Mutating a minibinder against Restriction of telomere capping protein 4

The target is Restriction of telomere capping protein 4 from the Hypocreales fungi, possibly just one domain of it. Its binding site combines a largely nonpolar helical surface with polar loops and scattered charges.

Target sequence: MPAQLSDFVPPGNGNGDDIGDGDLSDASSSGLSSLGSLFPDKEGDGGAQCPWCGATVDMKLLKDFSNGKRLNVRLQTKFCEEHRKKSAMATWESKAYPEVEWSTLESRFKKHQTHLLDIINGEESFYRTRLAAKIEQGQGRSMKKEENLNPGYYGPRGFNMMCDYLVKEYSDMLKKKAVHDKVIAGRGSAAFIQAVLVAELGVQLIMEDMLVSPEEARHILEESKPIGDLVHADNWL

Starting 75-residue binder: MRRGELILVAKIDPDSRVVFYVDDDGRFHAELESPDGTVPLTHPPRNGGPEIEDTSRQQAAMYARLLIKLDAADQ

Structure prediction before any mutation:
């Protein structure tokens, strides 16, 4: 089903004339600018609005990027990416999230093998229970808005590395367990890895990184997902 | 023709995507489409299928990549 051009140009504060993704069947990439014009310029603190997404940005940042000129759609999207990443990096520093040591990450996964195996064998865990509840609700055929399932500040890059490990170590076991485990069987091995194992492993890593309780680590995992998405984007390898 | 009902398309790089669909017999499928052709993936959704809305393109791509890894693990 080809998407309608529902990504309206937000003519209020910017020139959002380029609507299409230009590709295949995915029609909604960045096409929807928020109505930043609902913020009459409340000034005094240097606030401005991103011409692409409508978010409040530092006016100096926009002026420096634009150099006093209008931004075409390509430059508007480039500015939008830059300010979002800059904002994410500032949040990273303020929350004291760690620099991730990617080269040693797999050896860290192995430290949690017993924990992961217990969950695969049916032990209760926060994310296992959450998936079980969704399966019991009988999630229908229609797609509904899903949660961001990335492993917090580890982001899509961390997800990819975790999946490499989890598939290598557990894919055969998950297939066998699915015969008698309705949580694993309910949506299959992929959904169980994504919704349960990646999240539970991410919690363990955050506990190590930040020396916090499981409950606090889950909070950090959920809170840091948008930051991880921007800082550790995965360029398919 | 065809695939029956299209559920979801997950773009995973500029030239490749995974397509999720239900065929005329009601079976769920996932296929990798690339410049080298179309290849079926052996871990399609079993019940309920992918539960990802179009606005979660990154999530759809990550799920699709996981399916590719599972298929490779079956070697």
């Amino acid at each position: 089903m080809p998407a309608q051009l529902s990504d309206f140009v937000p003519p209020g504060n910017g020139n959002g004339d380029d609507i299409g993704d230009g590709d295949l069947s995915d029609a909604s990439s960045s096409g929807l600018s928020s109505l930043g014009s609902l913020f009459p310029d409340k000034e005094g603190d240097g606030g401005a609005q991103c011409p692409w997404c409508g978010a409040t940005v530092d006016m100096k940042l926009l002026k420096d990027f634009s150099n006093g000129k209008r931004l075409n759609v390509r430059l508007q999207t480039k500015f939008c990416e830059e300010h979002r990443k800059k904002s994410a990096m500032a949040t990273w520093e303020s929350k004291a999230y760690p620099e991730v040591e990617w080269s040693t990450l797999e050896s860290r996964f192995k430290k949690h093998q017993t924990h992961l195996l217990d969950i695969i064998n049916g032990e209760e865990s926060f994310y296992r229970t959450r998936l079980a509840a969704k399966i019991e609700q009988g999630q229908g055929r229609s797609m509904k808005k899903e949660e961001n399932l990335n492993p917090g500040y580890y982001g899509p890059r961390g997800f990819n590395m975790m999946c490499d490990y989890l598939v290598k170590e557990y894919s055969d076991m998950l297939k066998k367990k699915a015969v008698h485990d309705k949580v694993i069987a309910g949506r299959g091995s992929a959904a169980f890895i994504q919704a349960v194992l990646v999240a539970e492993l991410g919690v363990q890593l955050i506990m190590e990184d930040m020396l916090v309780s499981p409950e606090e680590a889950r909070h950090i995992l959920e809170e840091s997902k948008p930051i991880g998405d921007l800082v550790h984007a995965d360029n398919w390898l | 023709m065809r695939r029956g009902e299209l559920i979801l398309v997950a773009k995973i790089d500029p030239d490749s995507r995974v397509v999720f669909y239900v065929d005329d017999d009601g079976r769920f499928h996932a296929e990798l489409e690339s410049p080298d052709g179309t290849v079926p993936l052996t871990h399609p959704p079993r019940n309920g299928g992918p539960e990802i809305e179009d606005t979660s393109r990154q999530q759809a791509a990550m799920y699709a990549r996981l399916l590719i890894k599972l298929d490779a693990a079956d070697q």

At the outset, the binder's second helix lays Met62, Leu66 and Leu70 against target residues including Phe159, Cys163, Val167 and Ala190. Every mutation is made in the binder, and each mutant is compared with the parent sequence, the best design so far. All structures, and all verdicts on binding, come from computation rather than measurement.

Q: What happens with glutamate in place of Asp13, serine in place of Glu53 and aspartate in place of Leu70?

A: The mutant ranks far lower, with no reliable model of the complex. Leu70 rests on the target's Val167, Ser189 and Ala190, where a negative charge is probably costly, though the other mutations may contribute.

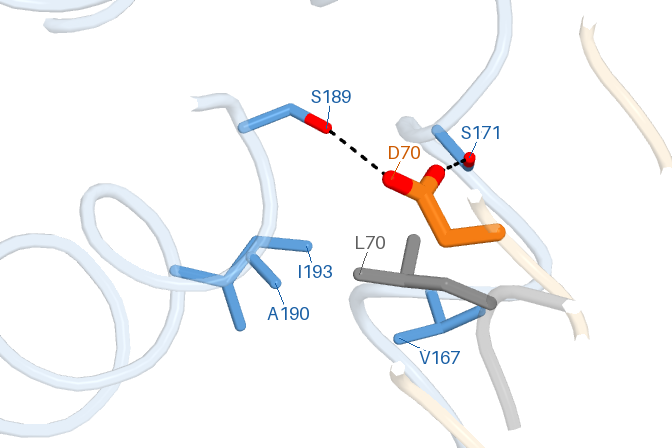
Aspartate in place of Leu70 near target Val167, Ser189 and Ala190, with the old side chain gray, the new one orange and target residues blue. Here and below, any dashes link polar atoms that lie close in one sampled model; the discussion ignores those that don't recur across predictions.

Q: What about asparagine in place of Asp13, arginine in place of Pro50 and glutamine in place of Lys69?

A: It ranks lower and docks differently. Neutral Gln69 trades lysine's salt bridge to target Asp164 for a hydrogen bond and loses target Asn160 and Cys163, a plausible cost. The other new residues make no lasting contact.

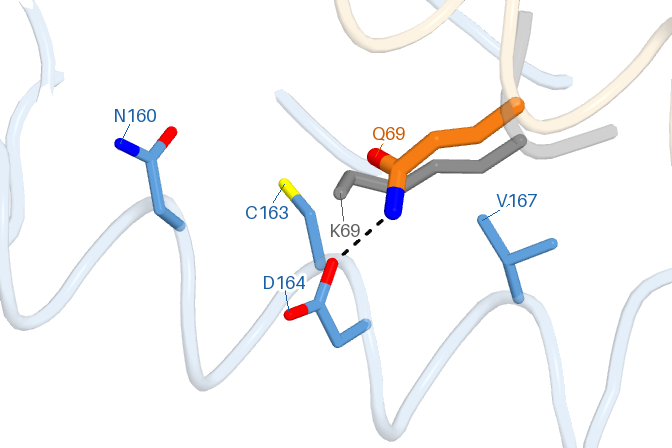
Glutamine in place of Lys69, with target Asn160, Cys163, Asp164 and Val167.

Q: How does alanine fare in place of both Gly49 and Pro50?

A: This pair ranks higher and enters the parent sequence. Neither alanine does more than graze the target, but the binder shifts, bringing Pro14 onto target Trp236 and Leu66 onto target Gln194 while losing some hydrogen bonds. Alanine suits helices better than glycine or proline, so it may steady the first helix.

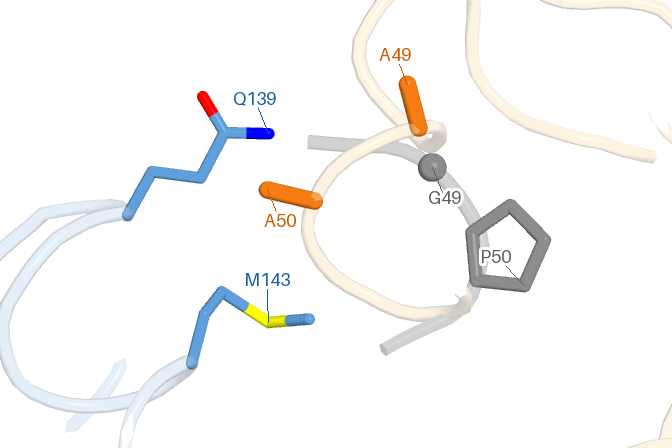
Alanine in place of Gly49 and Pro50 near target Gln139 and Met143, with the old binder overlaid on the new pose.

Q: What follows from leucine in place of Gln59 and phenylalanine in place of Tyr63?

A: The design ranks much lower and cannot be placed with confidence. Leucine's side chain cannot reproduce Gln59's hydrogen bonds to target Asn150 and the Leu149 backbone. That may matter more than removing the hydroxyl from Tyr63, which lies against target Ala190.

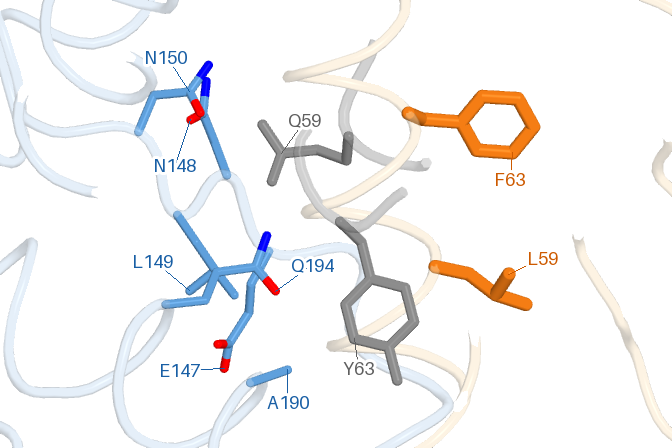
Leucine in place of Gln59 and phenylalanine in place of Tyr63, overlaid on the earlier pose near target Leu149, Asn150 and Ala190.

Q: And tyrosine in place of Ile52, Leu66 and Asp74?

A: It ranks far lower, leaving the docking uncertain. Leu66 nestles among target Cys163, Ala190, Ile193 and Gln194, where a ring may not fit. Tyrosine also cannot keep Asp74's salt bridge to target Lys175.

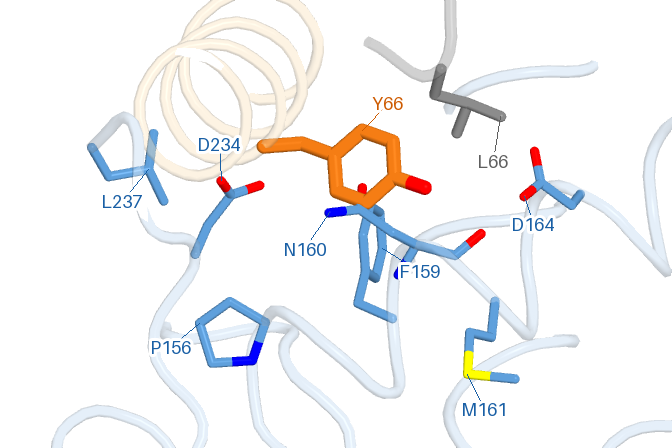
Tyrosine in place of Leu66, overlaid on the earlier pose with target Phe159, Asn160 and Asp164.

Q: What comes of glycine in place of Pro14, proline in place of Glu51 and alanine in place of Lys69?

A: This mutant ranks much lower and has no dependable pose. It removes the charges through which Glu51 and Lys69 pair with target Arg187 and Asp164, along with the ring resting on target Trp236. Any of these could matter.

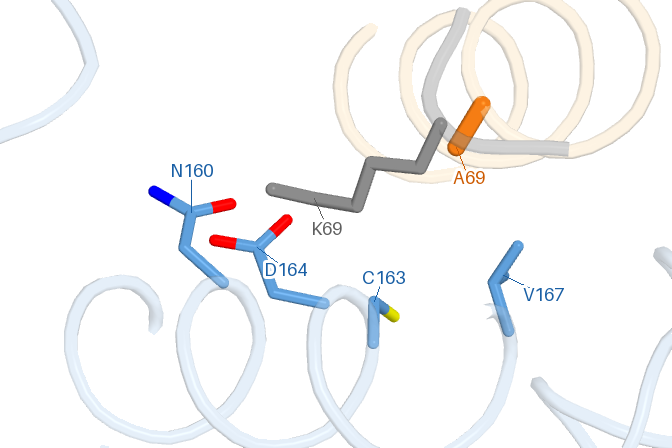
Alanine in place of Lys69, with target Cys163, Asp164 and Val167.

Q: How about arginine in place of Asp13 and histidine in place of Arg65?

A: The pair ranks far lower, without a trustworthy complex. In the parent sequence Asp13 touches target Trp236 and Arg65 pairs with target Asp234. Histidine, shorter and mostly neutral, probably cannot sustain that salt bridge.

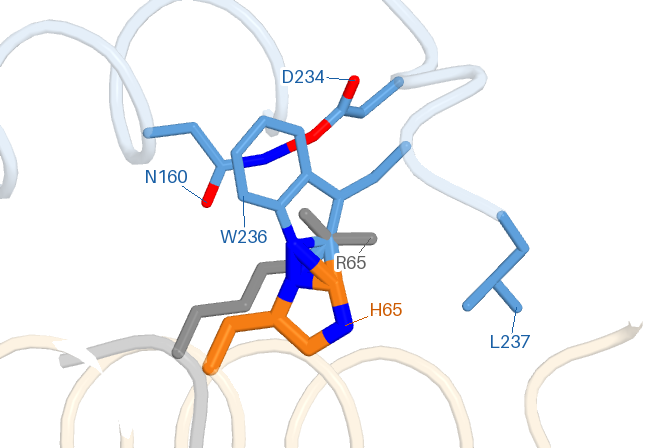
Histidine in place of Arg65, with target Asp234 and Trp236.

Q: What do arginine in place of Ile52, glutamate in place of Lys69 and alanine in place of Leu70 do?

A: Together they rank far lower, and the placement is unresolved. Glu69 would likely repel target Asp164, while Ala70 would cover less of the nonpolar patch around target Val167.

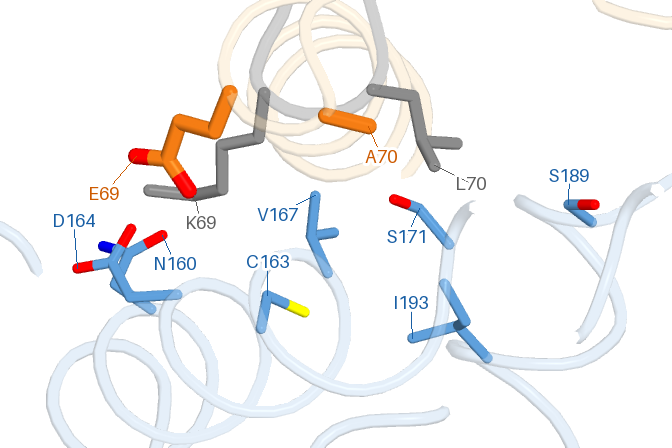
Glutamate in place of Lys69 and alanine in place of Leu70, overlaid on the earlier pose near target Asp164 and Val167.

Q: What about glycine in place of Ala61 and phenylalanine in place of Leu66?

A: The mutant ranks much lower, with no reliable pose. Like tyrosine, phenylalanine may crowd the space by target Cys163 and Ile193. Ala61 only brushes target Leu237, but glycine could loosen the second helix.

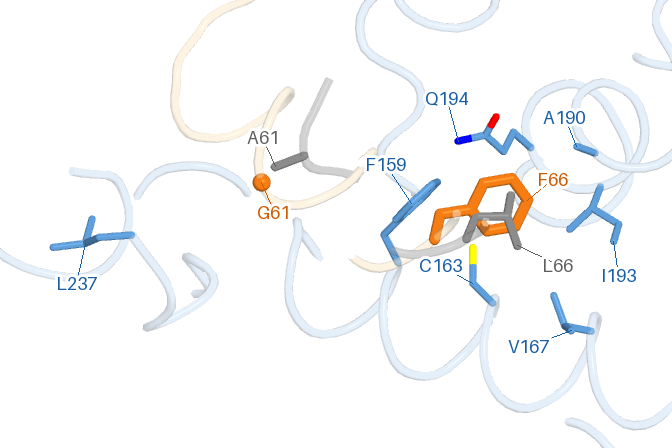
Phenylalanine in place of Leu66 and glycine in place of Ala61, with target Cys163, Ile193 and Leu237.

Q: What does aspartate in place of Asn47 do?

A: It ranks higher and is carried forward. This loop position gives up a faint touch on target Gln139, and binder Met62 loses target Leu237, so the contacts do not explain the gain.

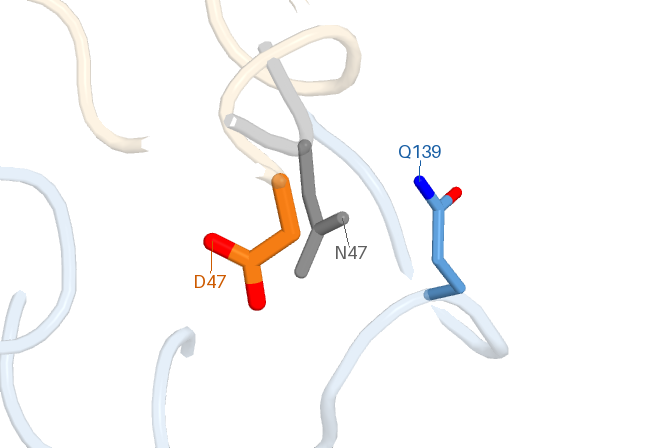
Aspartate in place of Asn47, with target Gln139.

Q: How do glutamate in place of Asp24, alanine in place of Pro44 and methionine in place of Ile52 fare?

A: The trio ranks higher, giving a new parent sequence. None holds a target contact, so the effect is presumably indirect. The binder shifts, its Gln59 gaining a hydrogen bond to target Asp229 and Met62 reaching target Leu149, while Tyr63 leaves target Ala190.

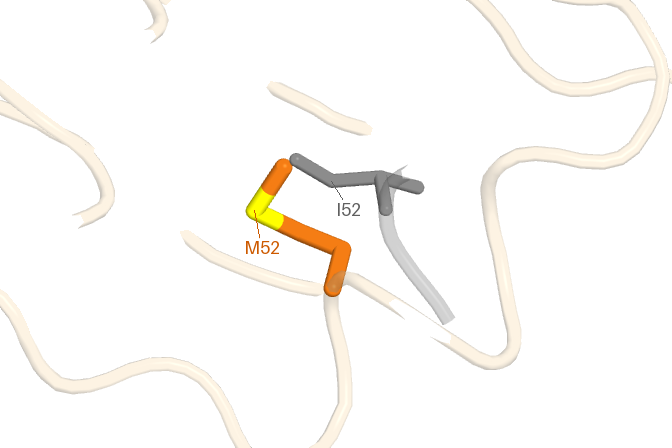
Methionine in place of Ile52, with no target residue near enough to draw.

Q: And serine in place of Gly48?

A: It ranks far lower. Neither residue engages the target from this spot in the first helix, yet the binder moves. Its Gln59 loses target Asp229, and both Gln59 and Met62 stop packing against target Leu149, which may outweigh new contacts by binder Ala61 and Tyr63.

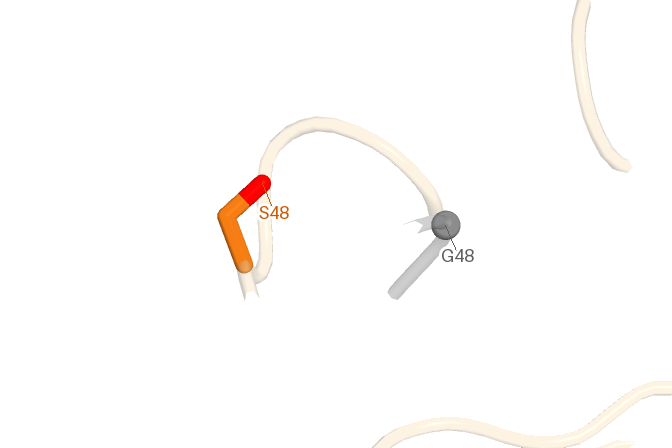
Serine in place of Gly48, with the old binder overlaid on the new pose and no target residue in range.

Q: What happens with asparagine in place of Gln59, leucine in place of Met62 and tyrosine in place of Arg65?

A: The result ranks lower. Asn59 hydrogen-bonds to the target's Glu147 backbone but loses glutamine's partners. Leu62 keeps target Pro156 and Phe159, while Tyr65 keeps target Trp236 without the Asp234 salt bridge. The missing polar contacts are a likely cost.

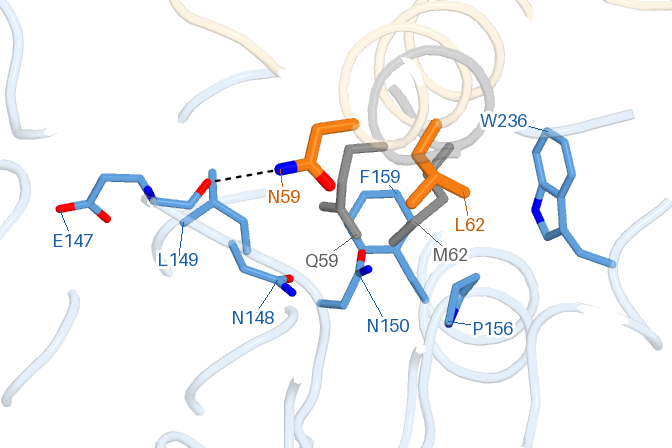
Asparagine in place of Gln59 and leucine in place of Met62, with target Glu147, Pro156 and Phe159.

Q: How does arginine in place of Ala61 fare?

A: It ranks about the same and is not kept. Arg61 forms a salt bridge with target Asp234, but binder Gln59 loses its hydrogen bond to target Asp229, perhaps cancelling the benefit.

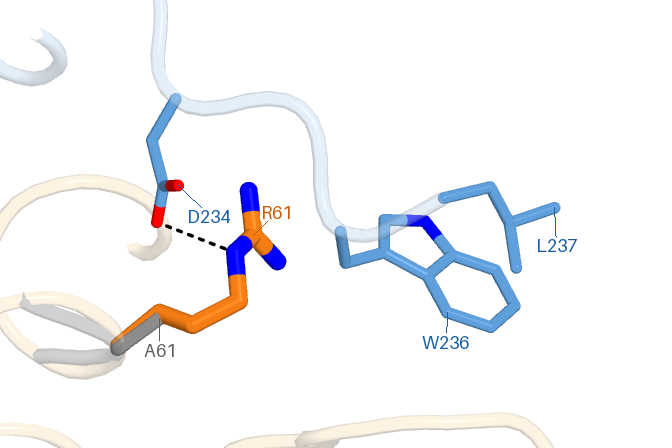
Arginine in place of Ala61, with target Asp234, Trp236 and Leu237.

Q: What about tyrosine in place of Glu51, isoleucine in place of Met62 and valine in place of Leu70?

A: This combination ranks much lower. Tyr51 meets target Arg187 without a salt bridge, Ile62 loses target Leu149, Asn150 and Pro156, and Val70 retains only target Ala190. Side chains that branch near the backbone may suit this helix face poorly.

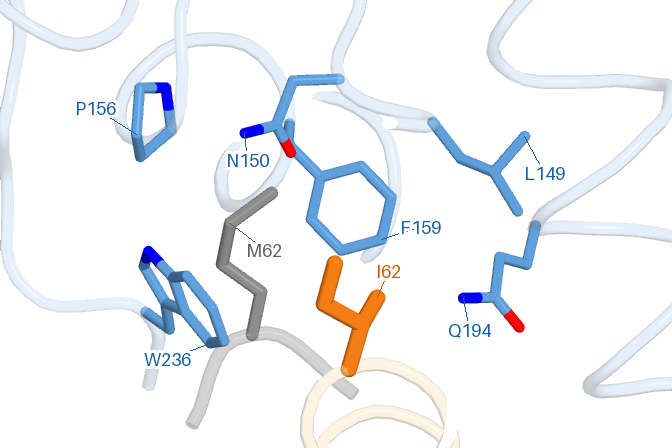
Isoleucine in place of Met62, with target Leu149, Pro156, Phe159 and Gln194.

Q: What follows from glutamine in place of Ala50, tyrosine in place of Asp54 and glutamate in place of Asp74?

A: The mutant ranks far lower. Glu74 keeps the charge but only grazes target Lys175, losing the salt bridge. Gln50 and Tyr54 make no steady contact, though they may contribute to a shift in the binder's position.

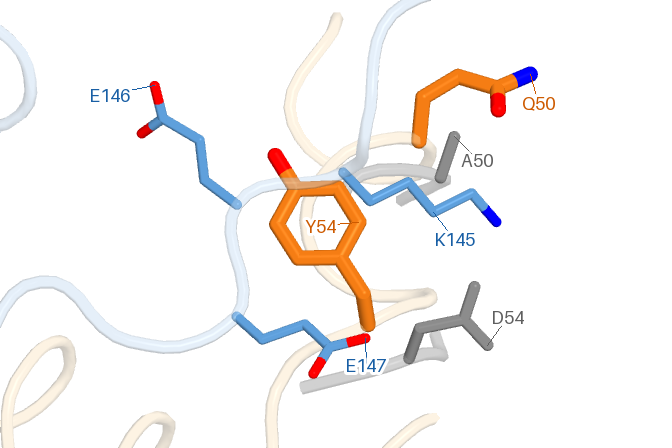
Tyrosine in place of Asp54 and glutamine in place of Ala50 near target Lys145, Glu146 and Glu147, with the old binder overlaid on the new pose.

Q: What do leucine in place of Lys11, serine in place of Gly48 and arginine in place of Glu53 do?

A: They rank higher and join the parent sequence. Leu11 merely brushes target Trp236 and Leu237, and the others make no lasting contact. Binder Pro45 regains target Arg187 and Tyr63 regains target Ala190, though Gln59 loses target Asp229. Since Ser48 alone ranks far lower, its effect seems to depend on its companions.

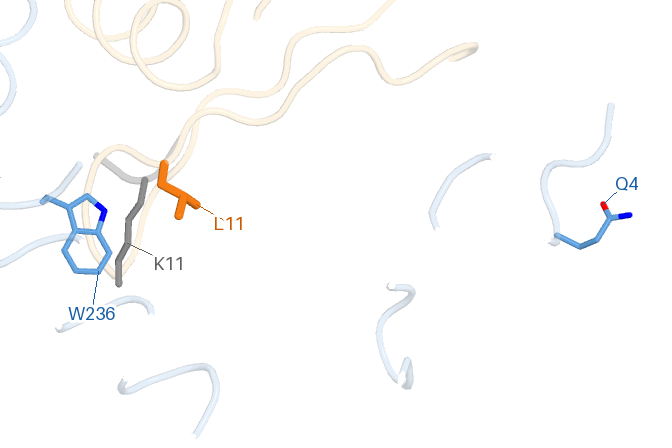
Leucine in place of Lys11, with target Gln4 and Trp236.

Q: How about isoleucine in place of both Pro45 and Thr55, with alanine in place of Lys69?

A: It ranks far lower, and no convincing complex emerges. Alanine cannot supply Lys69's salt bridge to target Asp164, and replacing Pro45 may disturb the loop lying against target Arg187.

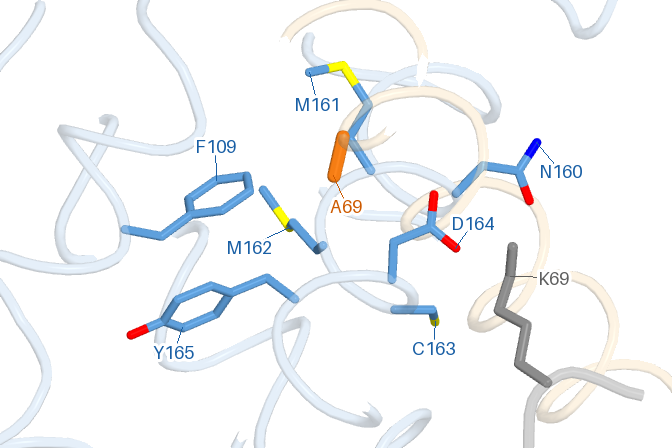
Alanine in place of Lys69, overlaid on the earlier pose with target Asn160, Cys163 and Asp164.

The best design is the mutant that adds Leu11, Ser48 and Arg53 to the previously retained Glu24, Ala44, Asp47, Ala49, Ala50 and Met52. It ranks far higher than the start, and its interface is predicted with confidence.

Final sequence: MRRGELILVALIDPDSRVVFYVDEDGRFHAELESPDGTVPLTHAPRDSAAEMRDTSRQQAAMYARLLIKLDAADQ

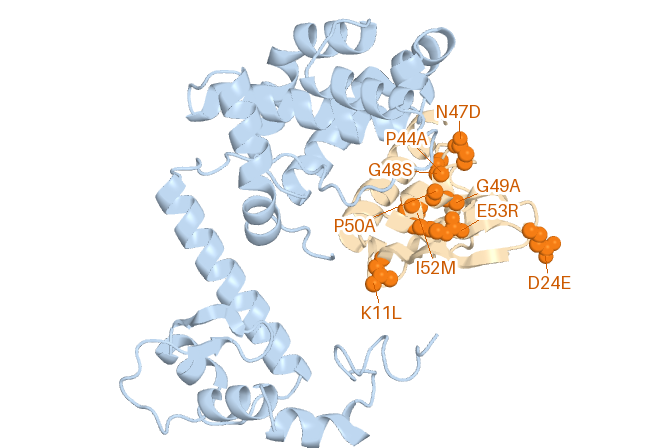
The final complex, with the target pale blue, the binder pale orange and side chains that differ from the start as orange spheres.

The predictions favor a binder whose second helix carries the interface with flexible or leucine-sized nonpolar side chains: Met62 on target Pro156 and Phe159, Leu66 by target Cys163 and Ile193, and Leu70 on target Val167. Beside them, the ring of Tyr63 covers target Ala190 and Gln194.

Around that core they favor matched polar partners. Binder Gln59 hydrogen-bonds to the target loop from Asn148 to Asn150. Positive Arg65 and Lys69 meet target Asp234 and Asp164, while negative Glu51 and Asp74 meet target Arg187 and Lys175. Binder Asp13 and Pro14 add packing on target Trp236, as Pro45 does on target Arg187.

The predictions argue against aromatic rings at binder position 66, charged or smaller residues at 70, and giving up the salt bridges or Gln59, although these changes all appear alongside other mutations. The gains come from positions with little or no target contact, so the favored approach is to preserve the binding face and vary the structure that supports it.